The target is Immunity protein 51 of a polymorphic toxin system from Aeromicrobium.

Target sequence: MTDAAPFRLWTGDDAPSLVLDCGGTPVDDLVLSRQTEPNGYFWEGVLTLLDPLLADSLELDSEADMFCAYGEISSLDRARVLLEPYVLEPERMASLLDRADAEGIDLDDLADPMPVGRPTLFSRLFRRHG

Starting minibinder sequence: SEEYRRQLDEQERKIREVLRVLRALNFPQSYIDKAERILFKIEEAKRLFDRLTERGRKQAVKGHNIMLYRLGNRADRYYEEHPEELQ

Backbone model:
Amino acid sequence: MTDAAPFRLWTGDDAPSLVLDCGGTPVDDLVLSRQTEPNGYFWEGVLTLLDPLLADSLELDSEADMFCAYGEISSLDRARVLLEPYVLEPERMASLLDRADAEGIDLDDLADPMPVGRPTLFSRLFRRHG
Amino acid sequence: SEEYRRQLDEQERKIREVLRVLRALNFPQSYIDKAERILFKIEEAKRLFDRLTERGRKQAVKGHNIMLYRLGNRADRYYEEHPEELQ
């Protein structure tokens, strides 16, 4: 297959994962022209905008150079199908970016973590109590 | 821009403390490896700071915060699920 298969879906003994390598997609230049970085957090934001319940059902583990999600294979495949047009089709992505602008949404902000309210080993390190 | 540099410094302090705790509690190597990767990215952003735009600085800081919160949440879950396996 000579076309890009942008997402890789890994299955097997390990927890299933869906991966997109950032930095080489047909929409990169468009996203950059809108003063947004097409990094893994951007793609988490796109997923969250398009299907927030699906995004919430996955364990998102992206980095700047890679979108990564873990979860049930069927949910990962649904996420792949949902995201692929926006990775491959600049006109589709432009429409999404126009929608986000019109609604005042910064897609990077949709990927921001929600505070966890329970006391935890790690969360104590972020408390300013002070 | 001074604010973003301050935030990068704070992020470095946090991830170094996370690393210290993960090592002290003998967490699986995958947690330590992830924390070291986060530290590397923070250090890289600090090294490149003057060459980044303000948007690039903002996005680096946001990405580091996301990675820090996720690592912490996962480490907290692991600790709750495996208290007898940790020191």
């Amino acid at each position: 297959m000579t076309d890009a298969a942008p997402f890789r879906l890994w299955t097997g003994d390990d927890a299933p994962s869906l991966v997109l390598d950032c930095g080489g997609t047909p929409v990169d230049d468009l996203v950059l022209s809108r003063q947004t970085e097409p990094n893994g957090y951007f793609w988490e934001g796109v997923l969250t905008l398009l299907d927030p319940l699906l995004a919430d059902s996955l364990e998102l583990d992206s980095e700047a150079d890679m979108f990564c999600a873990y979860g049930e294979i069927s949910s990962l495949d649904r996420a792949r199908v949902l995201l692929e047009p926006y990775v491959l089709e600049p006109e589709r992505m432009a429409s999404l970016l126009d929608r986000a602008d019109a609604e005042g949404i910064d897609l990077d902000d949709l990927a921001d973590p929600m505070p966890v309210g329970r006391p935890t080993l790690f969360s104590r390190l972020f408390r300013r109590h002070g | 821009s001074e604010e973003y540099r301050r935030q990068l410094d704070e992020q470095e302090r946090k991830i170094r403390e996370v690393l210290r705790v993960l090592r002290a509690l003998n967490f699986p190597q995958s947690y330590i490896d992830k924390a070291e990767r986060i530290l590397f990215k923070i250090e890289e952003a600090k090294r490149l700071f003057d060459r980044l735009t303000e948007r690039g600085r903002k996005q680096a800081v946001k990405g580091h915060n996301i990675m820090l919160y996720r690592l912490g949440n996962r480490a907290d879950r692991y600790y709750e699920e495996h208290p007898e396996e940790l020191q």

All structures and outcomes here are computed predictions, not laboratory measurements.

Problem: What does R70K, in the binder's third helix, do to the starting design?

Solution: Predicted affinity falls. Binder R70 forms a salt bridge with target E44 and lies against target L60, hydrogen bonding to its backbone. With lysine, the binder cannot be placed reliably. The charge is unchanged, so arginine's reach and its broad, hydrogen-bonding guanidinium group probably matter. The starting design remains the incumbent, the best design so far.

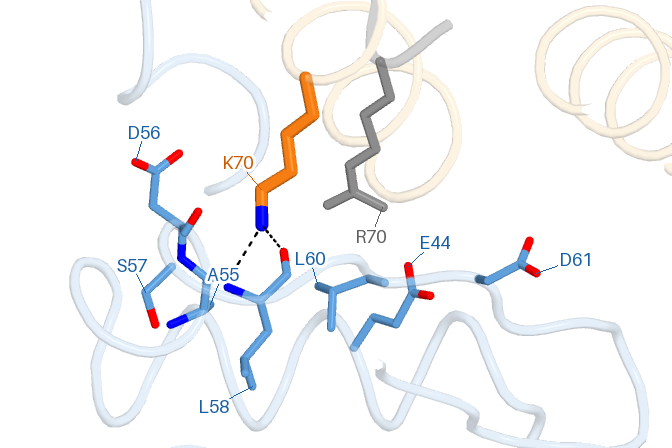
R70K near target E44 and L60, with the old side chain gray, the new one orange and target residues blue. These views use one predicted model apiece and draw its polar contacts as dashes; the text goes by what most predictions agree on, which may be fewer bonds.

Problem: How does E17H, in the first helix, compare?

Solution: Predicted affinity is about the same, and the incumbent stays. Glutamate and histidine both rest against target L125, which suggests that this contact needs no particular charge.

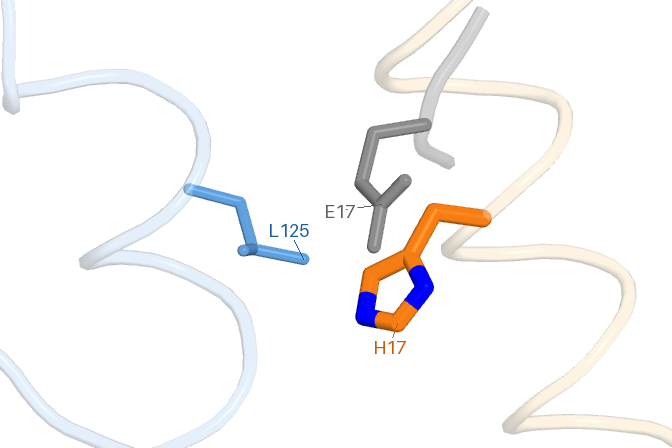
E17H beside target L125.

Problem: What happens when M67F puts an aromatic ring on the third helix?

Solution: The mutation is predicted to destabilize the complex and is dropped. Binder M67 only grazes target Y41, S62 and E63, yet phenylalanine leaves the binding arrangement uncertain. A rigid, nonpolar ring may fit this polar patch less easily than flexible methionine.

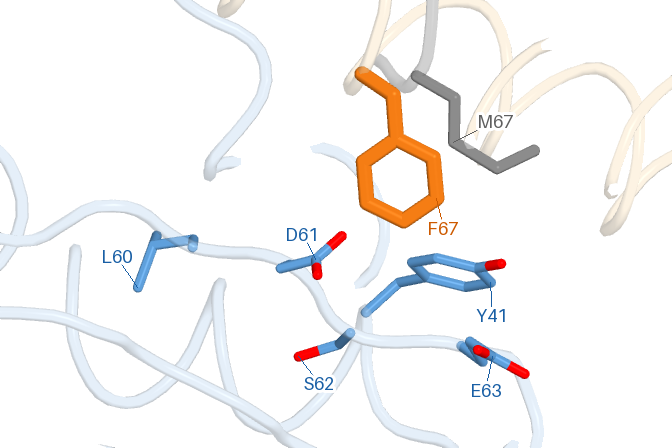
M67F near target Y41, S62 and E63.

Problem: How do E10Q in the first helix and I66W in the third fare together?

Solution: Predicted affinity is lower, so neither is kept. Binder E10 has no lasting contact with the target, while I66 sits against target Y41 and D112. The variant has no dependable placement. Crowding by tryptophan is plausible, but this step does not separate the mutations.

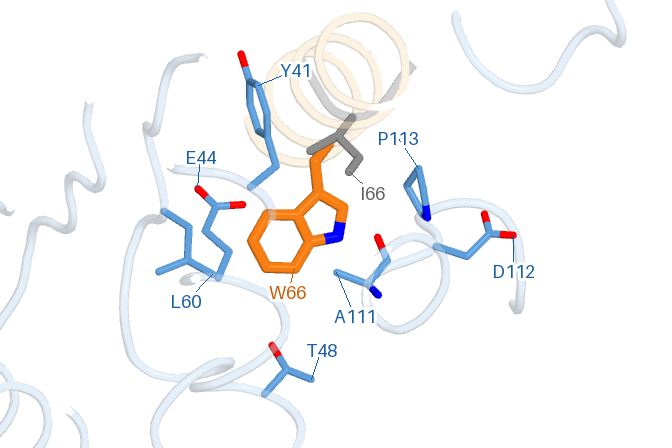
I66W among target Y41, E44 and D112.

Problem: What comes of pairing R37L in the second helix with R74I in the third?

Solution: The pair is predicted to diminish binding and is discarded. Binder R37 forms a salt bridge with target E63. Binder R74 pairs with target E59 and D61 and hydrogen bonds to the L60 backbone. Hydrocarbon side chains cannot supply these interactions, which may be why no clear docking emerges, though each mutation's share is unknown.

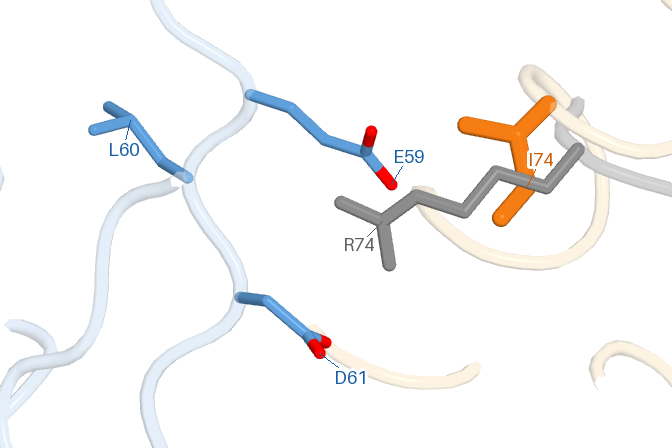
R74I beside target E59, L60 and D61.

Problem: Does removing a third-helix side chain with N73G make a difference?

Solution: Predicted affinity hardly moves. Neither asparagine nor glycine holds a steady contact with the target, so there seems little to lose or gain. The incumbent keeps N73.

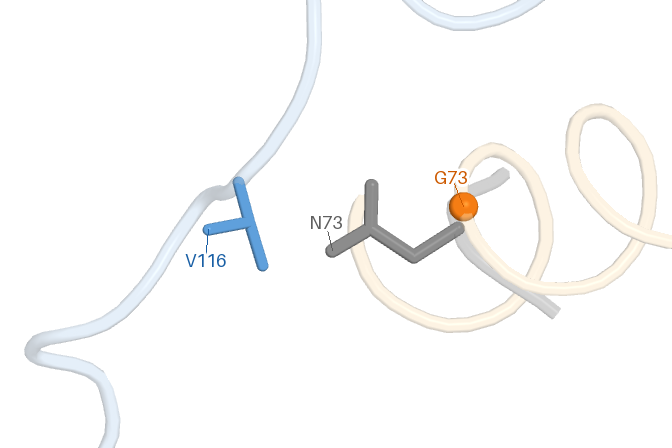
N73G with target V116.

Problem: What does the charge reversal K62E do on the third helix?

Solution: It is predicted to destabilize the complex, and K62 stays. That lysine leans on target D109 and forms a salt bridge with it. Glutamate would bring a negative charge to an acidic loop. Repulsion is a reasonable inference, although the variant's position on the target is unresolved.

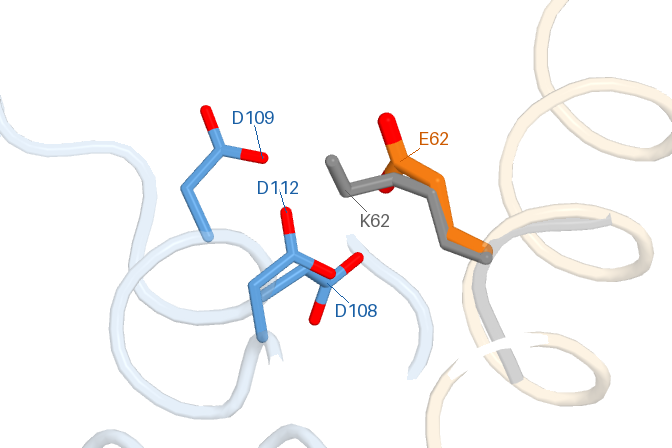
K62E laid onto the earlier design's pose, near target D108, D109 and D112.

Problem: What follows from Q59S, G72I and D76E, all on the third helix?

Solution: Predicted affinity rises, and all three enter the new incumbent. Binder G72 scarcely reaches target F122, whereas isoleucine nestles against both F122 and F126. Binder D76 already hydrogen bonds to target T120 and the backbone of L121 and F122. The longer glutamate engages the backbone of T120, L121 and F122 and also touches P119.

There are losses too. Binder S59 merely brushes target N39, giving up glutamine's contact with E37 and hydrogen bond to D108, and binder L68 leaves target F126. Better nonpolar coverage and a carboxylate well placed for backbone NH groups may outweigh these costs, but no single mutation can take the credit.

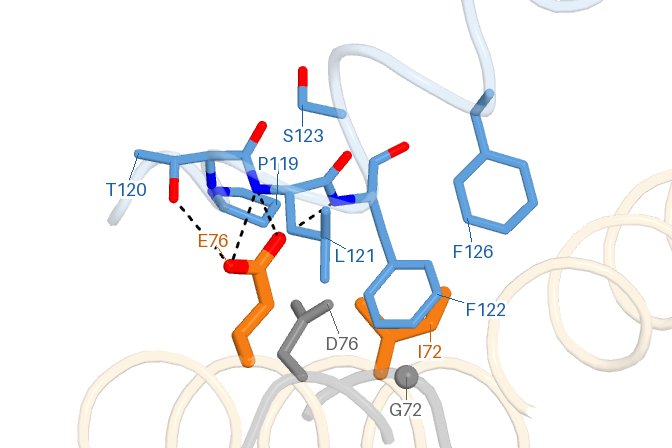
D76E and G72I with target P119, T120, L121, F122 and F126.

Problem: How does the new incumbent respond to R74L alone?

Solution: Its predicted affinity falls, so arginine is retained. Leucine cannot reproduce the salt bridges to target E59 and D61 or the hydrogen bond to the L60 backbone, and the modelled complex becomes uncertain. With binder R37 untouched, this step shows that replacing R74 with a hydrophobic residue can be costly by itself.

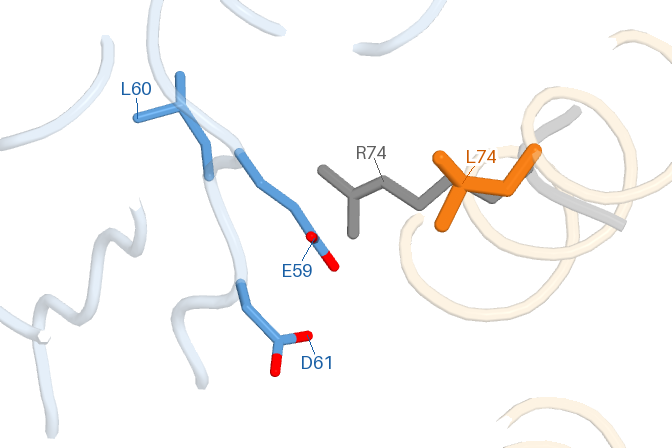
R74L near target E59, L60 and D61.

Problem: What is the effect of V21F in the first helix?

Solution: Predicted binding is essentially unchanged, and valine stays. Binder V21 touches target F122 and L125, while phenylalanine keeps only F122. Elsewhere, binder K62 gains a salt bridge to target D108. The changes may simply offset each other.

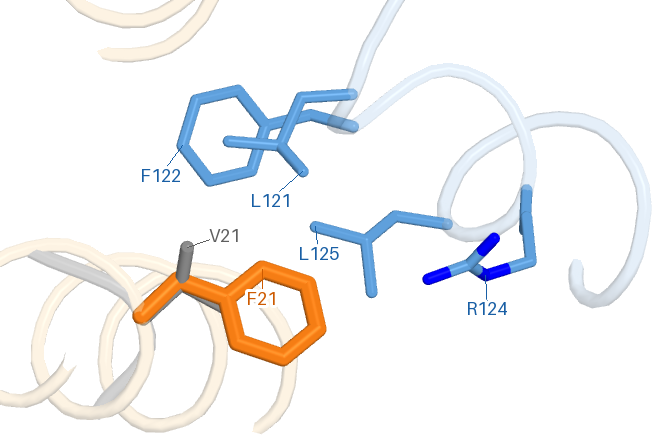
V21F among target L121, F122 and L125.

Problem: What happens when M67D adds an acid to the third helix?

Solution: Predicted affinity rises sharply, making this the incumbent. Methionine rests against target E63, whereas aspartate contacts target Y41 and hydrogen bonds to it. Binder R55 gains a hydrogen bond to the target L32 backbone and binder K62 a salt bridge to target D108, while binder K34 loses its bridge to target E63.

An acid might look unpromising on such an acidic surface. However, a short carboxylate is a good acceptor for a tyrosine hydroxyl, and that local match appears to count for more than overall charge.

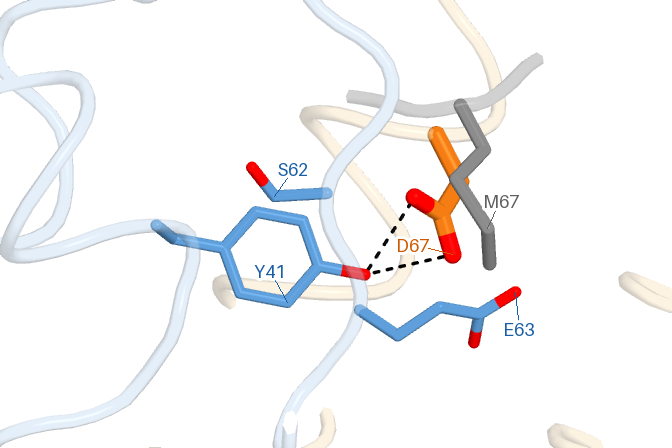
M67D beside target Y41, S62 and E63.

Problem: How does G63N fare, one helical turn away?

Solution: It is predicted to diminish binding, so glycine remains. Asparagine turns a glancing contact with target Y41 into a fuller one, but binder R55 loses its hydrogen bond to the target L32 backbone. The added side chain may nudge the helix away from its preferred seat.

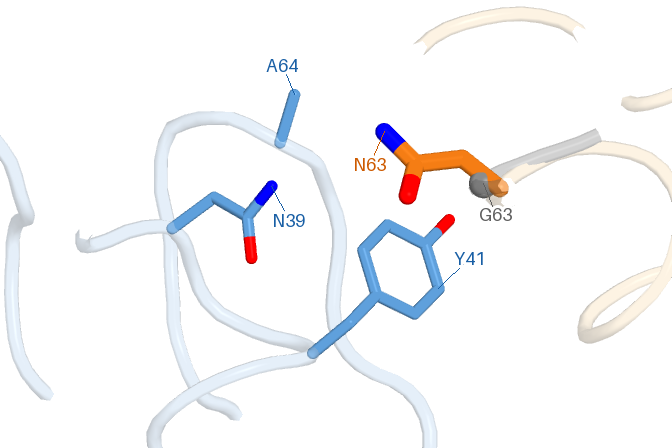
G63N near target N39, Y41 and A64.

Problem: What do V18I in the first helix and D67K in the third do together?

Solution: Predicted affinity is far lower, and both are rejected. In the incumbent, binder V18 touches target F122 and binder D67 hydrogen bonds to target Y41. The variant finds no convincing binding mode. Lysine's side chain cannot accept a hydrogen bond as aspartate's does, making it the likelier cause, but V18I may contribute.

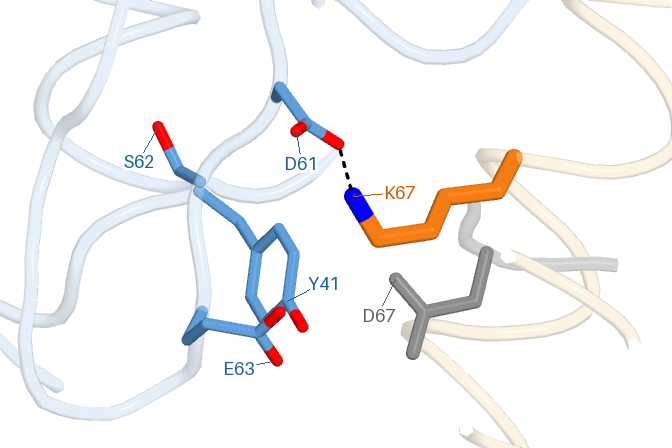
D67K with target Y41, D61, S62 and E63.

Problem: What does E80R do toward the end of the third helix?

Solution: The mutation is predicted to destabilize the complex and is not kept. Binder E80 has no persistent partner in this incumbent, while arginine hydrogen bonds to the target R118 backbone. Binder I66 also gains contact with target A111, and binder N73 with target M114 and V116. These added contacts do not explain the result.

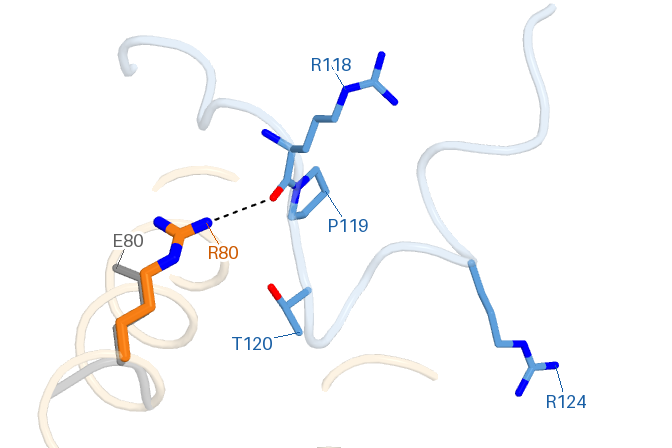
E80R near target R118, P119, T120 and R124.

Problem: Does swapping isomers with I66L matter on the third helix?

Solution: It is predicted to boost binding, and L66 joins the incumbent. Isoleucine contacts target Y41 and D109, while leucine keeps Y41 as the binder shifts position. Binder K34 and R37 now lie against target E63, and K34 regains its salt bridge there. Binder R55 loses contacts with target L32, Q35 and T36. Moving the side chain's branch point outward may let the whole binder settle more favorably.

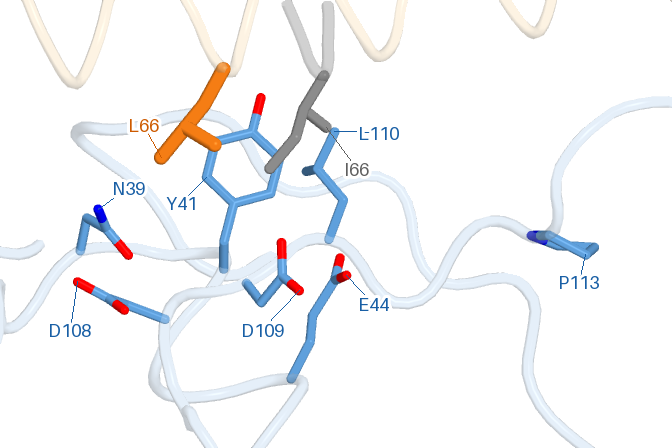
I66L among target Y41, D109 and L110.

Problem: What results from K14E in the first helix, with K62A and R70K in the third?

Solution: Predicted affinity falls, leaving the incumbent in place. Binder position 14 loses only faint contacts with target L125 and F126. Alanine at 62 gives up contact with target E37 and the salt bridge to D108. Lysine at 70 still touches target Y41, but trades arginine's bridges to E44 and D112 for a bridge to D109, and its backbone partner changes from S62 to D112.

Binder R77 picks up target D112, while binder R37, S59 and R74 lose polar interactions. The result agrees with the earlier R70K step, though the cost cannot be divided among these mutations.

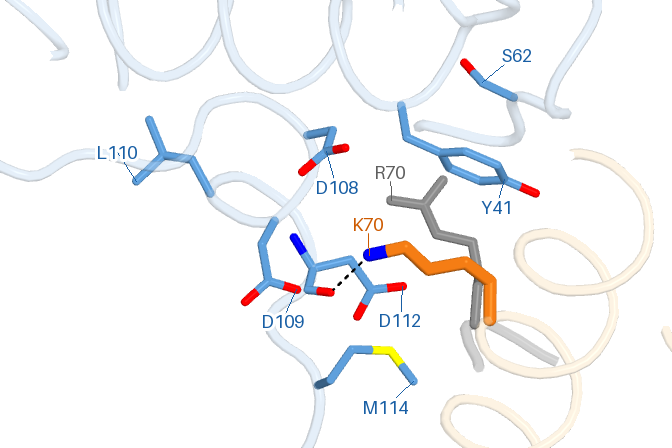
R70K with target Y41, S62, D109, D112 and M114.

Problem: How does the shorter acid of E80D compare?

Solution: Predicted affinity holds level, and E80 stays. Glutamate skims target P115 and G117, and aspartate skims P115 and R118. With the charge preserved and the contacts so light, length seems to matter little.

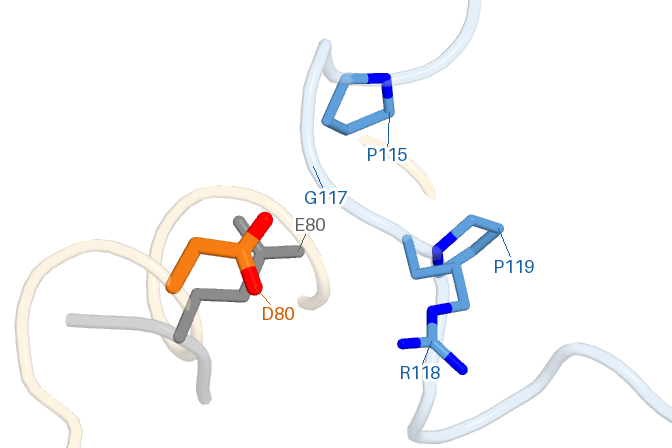
E80D near target P115, G117 and R118.

Problem: What do E10H in the first helix and Y69I in the third bring?

Solution: Together they are predicted to stabilize the complex, and both are carried forward. Binder position 10 has no steady target contact before or after, and position 69 meets target L110 either way. Compact isoleucine may suit that leucine better, but the contacts do not explain the gain or show which mutation provides it.

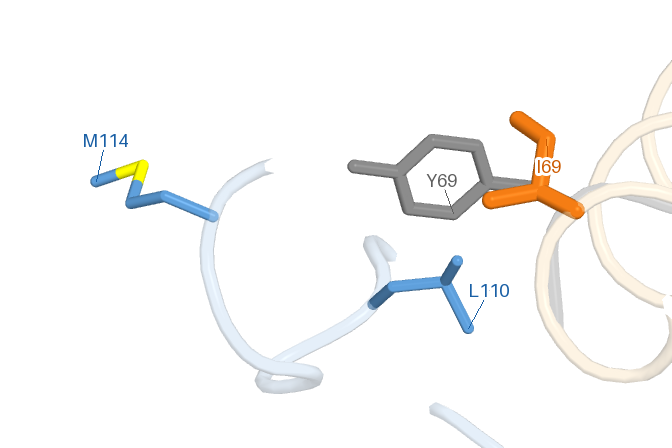
Y69I beside target L110 and M114.

The best design overall carries E10H, Q59S, I66L, M67D, Y69I, G72I and D76E. Its predicted affinity is far higher than the starting design's, and its interface is modelled with confidence.

Final sequence: SEEYRRQLDHQERKIREVLRVLRALNFPQSYIDKAERILFKIEEAKRLFDRLTERGRKSAVKGHNLDLIRLINRAERYYEEHPEELQ

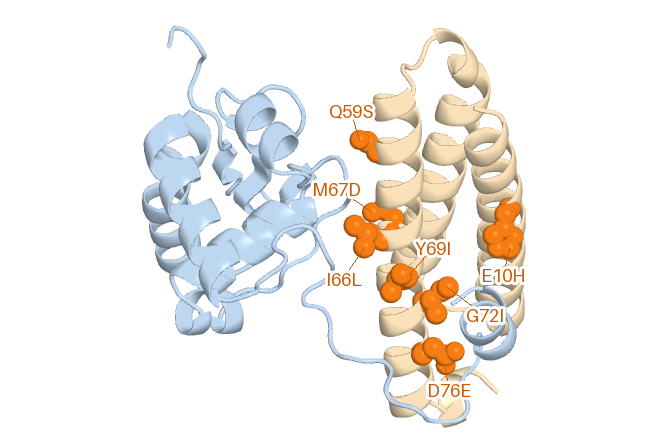
The final complex, with the target pale blue, the binder pale orange and side chains that differ from the start as orange spheres.

The predictions favor a binder whose third helix carries most of the interface. They prefer aspartate at 67 to hydrogen bond with target Y41, even with target E63 close by. They also prefer arginine at 70 and 74, where it can pair with target acids (E44 and D112 for R70, D61 for R74) while bonding to the backbone. Binder K62 meets target D108, and binder K34, R37 and K41 on the second helix face the acidic stretch of target D61, E63 and D65.

The favored nonpolar contacts come largely from medium-sized side chains. Binder L66 covers target Y41 and, with binder I69, target L110. Binder V18, V21 and I72 gather around target F122, while binder L25, F27 and Y79 meet target L121. Binder E76 holds the backbone of that same loop. The residues at 69, 72 and 76 are supported only as parts of combined mutations.

The predictions disfavor lysine at binder position 70, hydrophobic replacements at 74, an acid at 62, asparagine at 63, phenylalanine at 67 and arginine at 80. Tryptophan at 66 and lysine at 67 are also suspect, though each appears only in a pair. Acidic as this site is, positive charge seems to pay only where it has a well-placed partner.